The surface covered by this 68-residue minibinder lies on a jacalin-type lectin domain-containing protein from Sclerotiniaceae. In the starting model it comprises a strand near the target's N-terminus, a neighbouring patch bearing methionine and arginine side chains, and a stretch near the C-terminus. All structures here are computed, and every verdict on binding is a prediction drawn from the modelled interface, not a measurement.

Target sequence: MAPTAWWYTPVGGMGGEPFQHLRVHDPVSKIEVWAIHESNFPFRGIRLTHVSGAQSPLIGKDDGDLSSFTIAYGERVTNITQYRKDSVPAGFRIVTDKGRSFTGGDATSSSYGEGVHGGFIVAVIGRFGWEFDRFSFGMLDDLQSCLVDMNYVMMPRGGVSDVSVVRVTKDNKEGARDASVNIGEAVSISSSVTTSKTWGESLGISVSVSGKVFGIGADASTDYTYSEERSESSSYSVTKTTDISASMQVPPGKKYLITALYYKGTFDVEFRPKYTFVTKTGFRANFPEDAAQPVSGVASGNMIITTNDITNMSPSQISQLISPSTKIGDQSTSEAGFGNELTRELPDSSWRALNSVEEVGVPADDQ

Starting binder sequence: MKSLIIELVKDNFEFKEYKKVIDEIDKFVDKETEKLSKKYKIIQVGVKIDPDPKEKKLYVKIKITYEE

Backbone model:
Amino acid sequence: MAPTAWWYTPVGGMGGEPFQHLRVHDPVSKIEVWAIHESNFPFRGIRLTHVSGAQSPLIGKDDGDLSSFTIAYGERVTNITQYRKDSVPAGFRIVTDKGRSFTGGDATSSSYGEGVHGGFIVAVIGRFGWEFDRFSFGMLDDLQSCLVDMNYVMMPRGGVSDVSVVRVTKDNKEGARDASVNIGEAVSISSSVTTSKTWGESLGISVSVSGKVFGIGADASTDYTYSEERSESSSYSVTKTTDISASMQVPPGKKYLITALYYKGTFDVEFRPKYTFVTKTGFRANFPEDAAQPVSGVASGNMIITTNDITNMSPSQISQLISPSTKIGDQSTSEAGFGNELTRELPDSSWRALNSVEEVGVPADDQ
Amino acid sequence: MKSLIIELVKDNFEFKEYKKVIDEIDKFVDKETEKLSKKYKIIQVGVKIDPDPKEKKLYVKIKITYEE
């Protein structure tokens, strides 16, 4: 079981049975509310859909009028007001950083603010008997940073745009043992990535972006990391240089012509960014992959080596062997998957107080 | 505007007792909020839950915001 860092606002009575629905790694993307407006108990039921597509059970009753609100992936909650009627939950209002709002149940003159902290709804918690006795959204803790992983879901494939040809003649006619030949070329590989989200700007936190720059075939890659306080960029470019080499042997008594073809091509593949939000206390919320986004760049293709035994060939026969031909091909694959966690209870005989302080004039930590 | 910050720990915490522990926290918070509400207007109440299963502890931070 993993640590969980989230906040709730305990408002209401201790009647009914407790409920909790928590997905700390999977923020809410849709809220469905059942209401009987202007009744004694207007807030009837709620059901959540998360970014991953996972859905909560119905909490409460499905009677009355159904309404719903979608929170886009990238949209942050900035205000939550809970409404009460005769000391029980009657409804709530949510406001987002896109200026959108939603009221579930009834807005009443008796209200409480819920702290929004990191701005992601990850839970509902409360108590339900015949009606709601107690209700709160659970919010991910205050944020420190966002880690963006450019998760490639398939290996780059590209068309041929260039061919580099290296030829070496190695004469071992008078040798007593195998003679070694090395063939190598430095290759520059670049890519650029554009994302639809600039979390640093919208959340006022630092952003780190990591990914891979692909080299020769699916097996050649190198990691990169870019970090910027309050990053405003949605586009990243990386260039790496990689040496590609091969070694081979020429038997005694032989002379070989060795030809290496380096294919260069552009690639156009998809990636699904993955976001990890790090809270001010160090908890890491690993949110679901975002929608697929295109990436393009230049990647090396395969190195193809051919050998010809030219021990007994004339110069004109050797010249006839030098004829370019090119072809490139790669494979790509993709995988994804995630699970969730639950929390547990303890006896009360072991409670201890660690600290109790009063603070003055610290208004910004909730909004 | 002022905030009362209370930090608690539950020793020997096991996840099977989690719902009971939440009830204990809520009762404690309701009691402390009631004490303050007799003198002040309560603006907001927040409870942070931070379990540490490796050490079998549950850390709780309570923040009650009020005005005179």
């Amino acid at each position: 079981m993993a640590p969980t860092a989230w906040w709730y606002t305990p408002v209401g009575g201790m009647g009914g049975e407790p409920f909790q629905h928590l997905r700390v790694h999977d923020p809410v993307s849709k809220i469905e509310v059942w209401a009987i407006h202007e009744s004694n108990f207007p807030f009837r039921g709620i059901r959540l859909t998360h970014v991953s597509g996972a859905q909560s059970p119905l909490i409460g009753k499905d009677d009355g009028d159904l309404s719903s609100f979608t929170i886009a992936y990238g949209e942050r909650v900035t205000n939550i007001t809970q409404y009460r009627k005769d000391s029980v939950p009657a409804g709530f209002r949510i406001v987002t950083d896109k200026g959108r709002s939603f009221t579930g149940g009834d807005a009443t003159s008796s209200s409480y603010g819920e702290g929004v902290h990191g701005g992601f709804i990850v839970a509902v918690i409360g108590r339900f008997g015949w009606e709601f006795d107690r209700f709160s959204f659970g919010m991910l803790d205050d944020l420190q940073s966002c880690l963006v992983d450019m998760n490639y879901v398939m290996m780059p494939r590209g068309g041929v745009s260039d061919v580099s040809v290296v030829r070496v003649t190695k004469d071992n006619k008078e040798g007593a043992r195998d003679a070694s030949v090395n063939i190598g070329e430095a290759v520059s590989i670049s890519s650029s990535v554009t994302t639809s989200k600039t979390w640093g700007e919208s959340l006022g936190i630092s952003v780190s972006v990591s990914g891979k720059v692909f080299g020769i075939g699916a097996d050649a890659s190198t990691d990169y990391t870019y970090s910027e306080e309050r990053s405003e960029s949605s586009s990243y470019s990386v260039t790496k240089t990689t040496d590609i080499s091969a070694s081979m042997q020429v038997p005694p008594g032989k002379k070989y012509l060795i030809t290496a073809l380096y294919y260069k091509g552009t690639f156009d593949v998809e990636f699904r960014p993955k976001y990890t939000f790090v809270t001010k206390t160090g908890f890491r919320a690993n949110f679901p992959e975002d929608a697929a986004q295109p990436v393009s760049g230049v990647a090396s293709g395969n190195m193809i080596i051919t050998t010809n035994d030219i021990t007994n060939m004339s110069p004109s026969q050797i010249s006839q062997l030098i004829s370019p031909s090119t072809k490139i091909g790669d494979q790509s694959t993709s995988e994804a998957g995630f699970g969730n966690e639950l929390t547990r209870e303890l006896p009360d005989s072991s409670w201890r107080a660690l600290n109790s302080v009063e603070e003055v004039g610290v208004p910004a930590d909730d909004q | 505007m002022k905030s009362l910050i209370i930090e608690l720990v539950k020793d020997n915490f096991e996840f099977k007792e989690y719902k009971k522990v939440i009830d204990e926290i809520d009762k404690f918070v309701d009691k402390e909020t009631e004490k303050l509400s007799k003198k002040y207007k309560i603006i907001q109440v927040g409870v942070k839950i931070d379990p540490d299963p490796k050490e079998k502890k549950l850390y709780v931070k309570i923040k009650i915001t009020y005005e005179e």

The binder has one helix and three strands. Its second strand pairs with target Trp6 and Tyr8, its first runs along the C-terminal stretch, and its helix lies across target Pro10, Met14, Arg127, Arg134 and Trp351. Each round modifies the working design, meaning the best so far, and is compared with it.

## Round 1

The substitution p.Lys48Arg, in the second strand, is predicted to weaken binding. Binder Lys48 rests against target Trp7 and forms a salt bridge with target Asp141. Arginine keeps the charge, but its broad guanidinium group may fit this spot less well. The variant cannot be placed reliably on the target, so that reading is tentative. Lys48 stays.

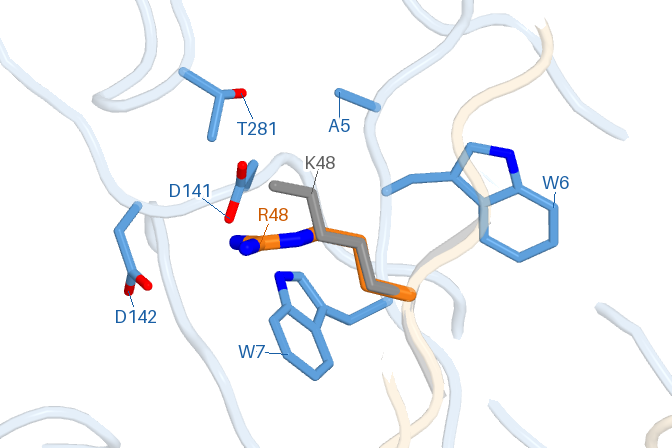
Binder p.Lys48Arg, overlaid on the earlier pose near target Trp7 and Asp141, with the old side chain gray, the new one orange and target residues blue. In every panel, a dashed line is a polar contact in that particular model; the description keeps to bonds found in a majority of the models.

## Round 2

Predicted binding is reduced when p.Glu7Leu, p.Glu14Gln and p.Lys16Ala are made together. Binder Glu7, in the first strand, makes backbone hydrogen bonds with target Leu354 and Asn355 and lies against the latter. Binder Glu14, in a loop, and Lys16, in the helix, have no persistent target contact. The variant's pose is uncertain, and no single substitution can be blamed. None is kept.

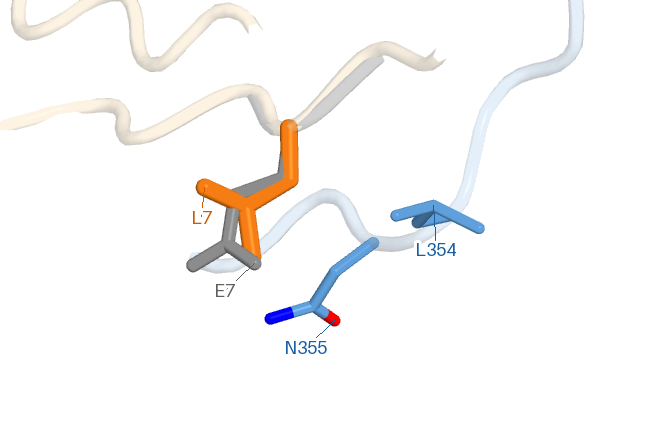
Binder p.Glu7Leu, overlaid on the earlier pose beside target Leu354 and Asn355.

## Round 3

In the third strand, p.Lys61Glu is predicted to strengthen binding greatly. Both lysine and glutamate lie against target Trp7, while elsewhere binder Asp26 loses its packing and salt bridge with target Arg134. These contacts do not explain the gain. One possibility is that a negative charge sits better near binder Lys48, which also touches Trp7. Glu61 enters the working design.

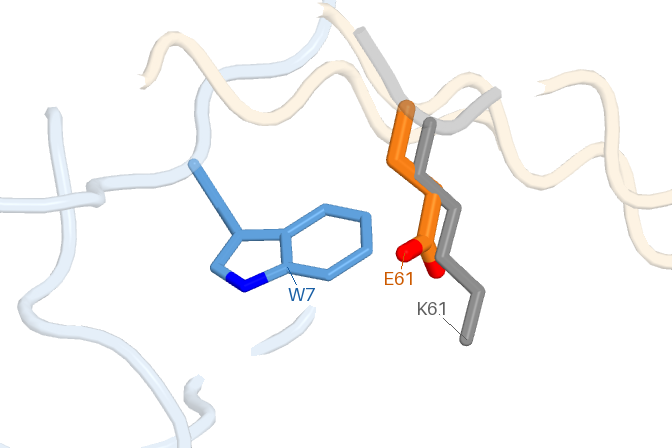
Binder p.Lys61Glu beside target Trp7.

## Round 4

The helix substitution p.Ile25Phe is predicted to be very harmful. Binder Ile25 makes hydrophobic contact with target Trp351, whereas the phenylalanine variant yields no dependable pose. Although phenylalanine is also hydrophobic, its larger, rigid ring may crowd the tryptophan or disturb the binder's own core. Ile25 is retained.

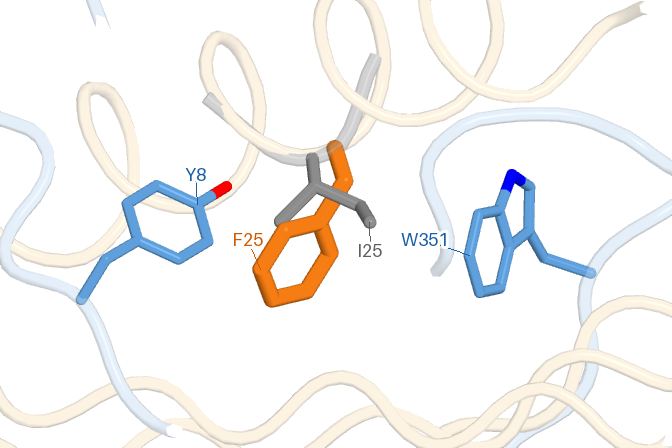
Binder p.Ile25Phe, superposed on the earlier pose with target Tyr8 and Trp351.

## Round 5

With p.Val47Phe, in the second strand, predicted binding is sharply reduced. Binder Val47 pairs its backbone with target Tyr8 and nestles against Tyr8 and Pro10. Valine is compact and branched at its beta carbon, which suits a strand. A phenyl ring plausibly holds the paired strands apart, although the variant's placement is too uncertain to show this. The substitution is dropped.

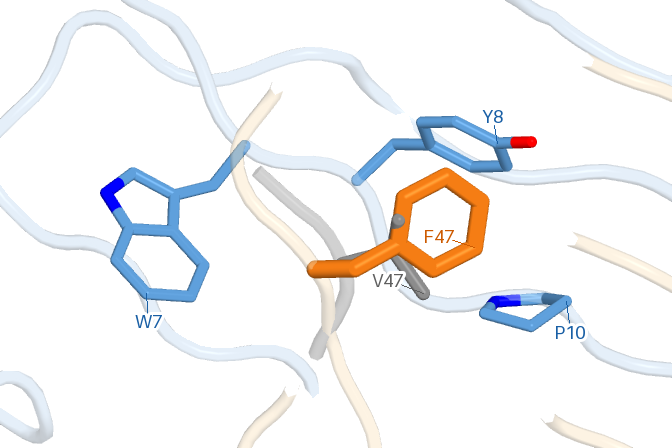
Binder p.Val47Phe with target Trp7, Tyr8 and Pro10.

## Round 6

The first-strand substitution p.Glu7Ser is predicted to weaken binding. Serine preserves the backbone hydrogen bonds with target Leu354 and Asn355, but trades glutamate's packing against Asn355 for a hydrogen bond to it. Binder Asp26 also regains contact with target Arg134. The new bond apparently fails to make up for glutamate's reach or charge, perhaps because exposed hydrogen bonds must compete with water. Glu7 remains.

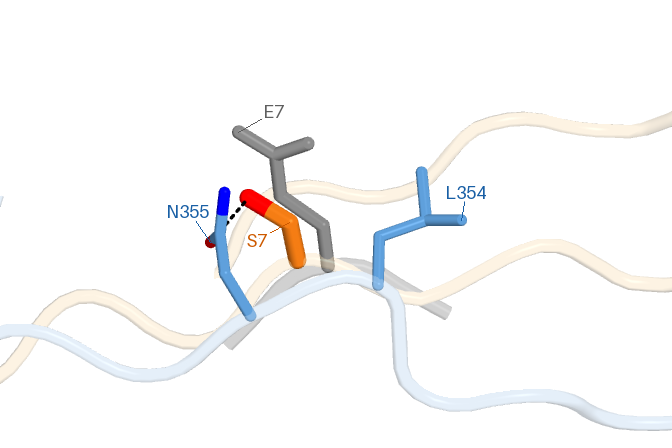
Binder p.Glu7Ser alongside target Leu354 and Asn355.

## Round 7

Predicted binding is greatly reduced by p.Glu61Ser, in the third strand. Binder Glu61 leans on target Trp7, and the serine variant has no well-defined position on the target. Read with round 3, this suggests that removing lysine's positive charge is not enough. The position seems to favor a negative charge, a side chain long enough to reach the indole ring, or both. The working design keeps Glu61.

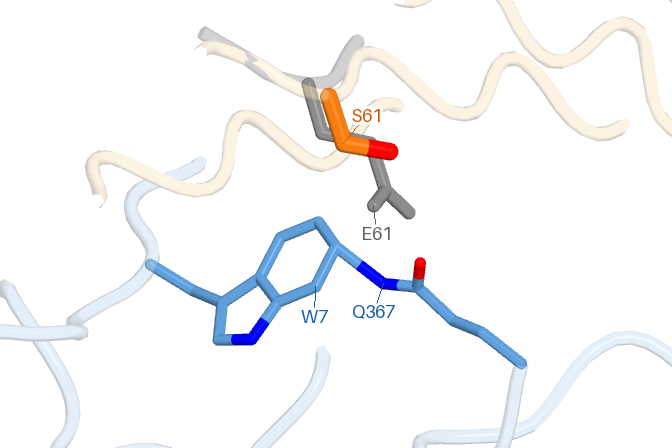
Binder p.Glu61Ser with target Trp7 and Gln367.

## Round 8

In the second strand, p.Ile49Ser is predicted to weaken binding severely. Binder Ile49 pairs its backbone with target Trp6 and presses its side chain against Trp6 and Tyr8. Serine keeps the pairing but loses the packing against both aromatic residues. Backbone bonding alone therefore appears insufficient here, probably because a small polar group leaves hydrophobic surface uncovered. Serine is not adopted.

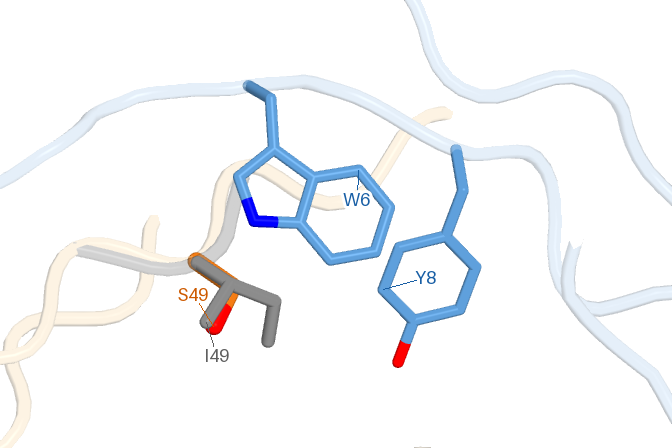
Binder p.Ile49Ser next to target Trp6 and Tyr8.

## Round 9

The third-strand substitution p.Val60Ala is predicted to be strongly harmful. Binder Val60 sits against target Trp351, which alanine only grazes, and the binder shifts on the target. Binder Lys10 loses a hydrogen bond to target Ser350, and binder Phe28 loses contact with target Leu346. In exchange, binder Asp50 meets target Ala2, and binder Glu24 is no longer close to the similarly charged target Asp348. Removing valine's methyl groups likely leaves a gap that these gains cannot offset. Val60 stays.

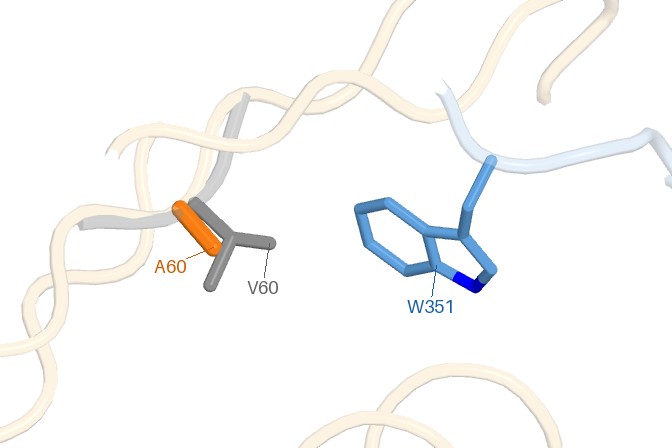
Binder p.Val60Ala near target Trp351.

## Round 10

Together, the second-strand substitutions p.Val45Pro, p.Ile49Val and p.Pro51Ser are predicted to strengthen binding. Binder Val45 makes a backbone hydrogen bond to target Thr9 and touches Pro10. Proline, which has no amide hydrogen, lacks that bond but fits against target Thr9, Pro10 and Val11. Binder Val49 retains the backbone pairing with target Trp6 and the contact with Tyr8, though in this model it does not pack against Trp6. Binder Pro51 rests on target Pro3, whereas Ser51 merely brushes Ala2, Pro3 and Thr4.

Binder Gln44 also gains a hydrogen bond to the backbone of target Gly113. The broader contact around Pro45 may outweigh the losses, but the individual effects cannot be separated. All three substitutions are carried forward.

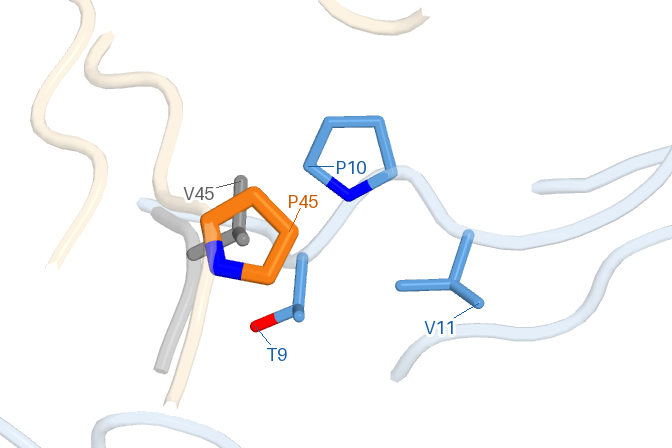
Binder p.Val45Pro with target Thr9, Pro10 and Val11.

## Round 11

Predicted binding is improved by p.Phe15Glu, at the start of the helix. Binder Phe15 has no lasting contact with the target, while glutamate lies against target Met1 and hydrogen bonds to its backbone. The gain plausibly comes from securing the target's N-terminus, since a carboxylate readily accepts hydrogen bonds. Glu15 joins the working design.

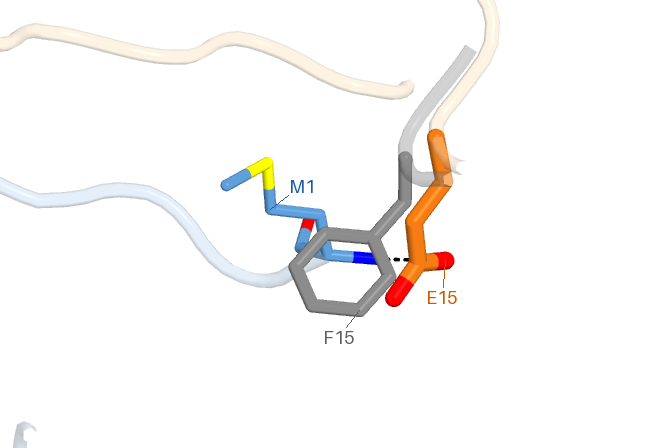
Binder p.Phe15Glu beside target Met1.

## Round 12

The second-strand substitution p.Val47Leu is predicted to weaken binding greatly. Valine's backbone pairing with target Tyr8 and its fit against Tyr8 and Pro10 give way to an unreliable pose. Leucine is only one carbon larger, but it branches farther from the backbone. Together with the phenylalanine result, this suggests that the site needs a compact, beta-branched shape as well as hydrophobicity. Val47 is kept.

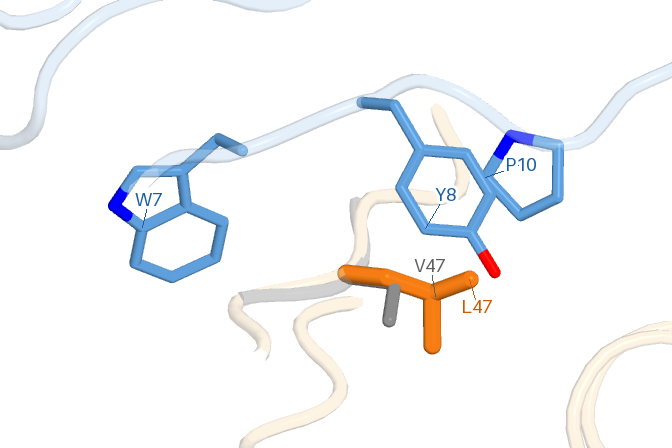
Binder p.Val47Leu, overlaid on the earlier pose with target Trp7, Tyr8 and Pro10.

## Round 13

In the helix, p.Asp26Tyr is predicted to be highly harmful. Binder Asp26 hydrogen bonds to target Tyr8 and is tucked among Tyr8, Met14 and Arg134. No trustworthy arrangement emerges for the variant. Tyrosine may be too bulky for this space, and it also removes a negative charge from an arginine-bearing patch. Asp26 remains.

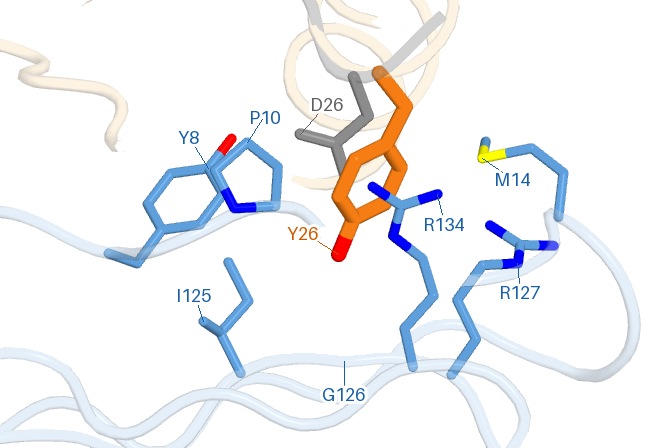
Binder p.Asp26Tyr, superposed on the earlier pose near target Tyr8, Met14, Arg127 and Arg134.

## Round 14

Predicted binding is much reduced with the helix substitution p.Val29Arg. Binder Val29 touches target Pro10. Arginine keeps that contact and adds a hydrogen bond to the Pro10 backbone, but brings its positive charge close to target Arg134. Binder Pro45 meets target Tyr112 while losing Pro10 and Val11, and binder Gln44 loses its bond to target Gly113. Repulsion and disturbed packing probably outweigh the added bond. Val29 is retained.

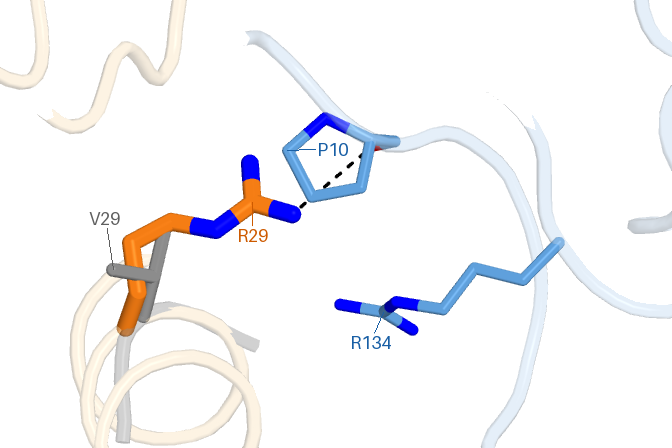
Binder p.Val29Arg near target Pro10 and Arg134, with the old binder overlaid on the new pose.

## Final design and target preferences

The best design overall is the one from round 11. It carries p.Phe15Glu, p.Val45Pro, p.Ile49Val, p.Pro51Ser and p.Lys61Glu, and its predicted binding is greatly improved over the start.

Final binder sequence: MKSLIIELVKDNFEEKEYKKVIDEIDKFVDKETEKLSKKYKIIQPGVKVDSDPKEKKLYVEIKITYEE

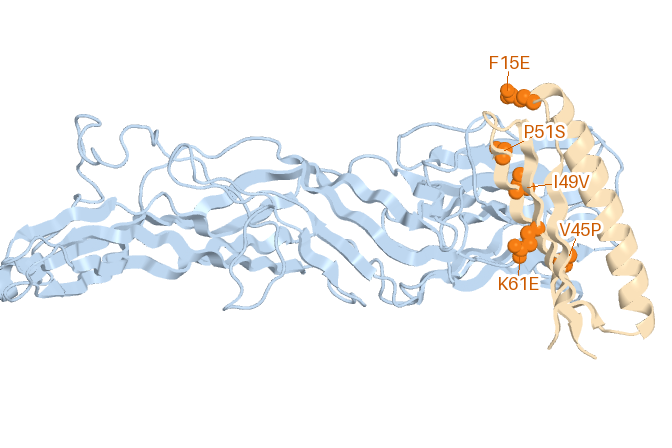
The whole final complex, with the target pale blue, the binder pale orange and side chains that differ from the start as orange spheres.

The final interface is modelled with confidence and centres on the target's N-terminal strand. The predictions favor a binder strand that pairs with target Trp6 and Tyr8 and covers them with compact hydrophobic side chains: valine at binder position 47, and valine or isoleucine at 49. Around target Trp7 they favor glutamate at binder position 61 and lysine at 48, which also reaches target Asp141. Binder Glu15 suits the target's N-terminus, while Pro45 and Ser51 are supported only in combination with Val49.

On the binder helix, the predictions favor aspartate at 26 and valine at 29. Binder Asp23 and Asp30, neither of which is varied, form salt bridges with target Arg127 and Arg134, respectively. Binder Glu7, Ile25 and Val60 are also preferred to the alternatives tried. Their earlier contacts with the C-terminal stretch are not among those of the final interface, however, so Ile25 and Val60 may matter partly for the binder's own fold.

The predictions argue against extra bulk at binder positions 25, 26, 47 and 48, serine at 7, 49 or 61, alanine at 60, and a positive charge beside target Arg134.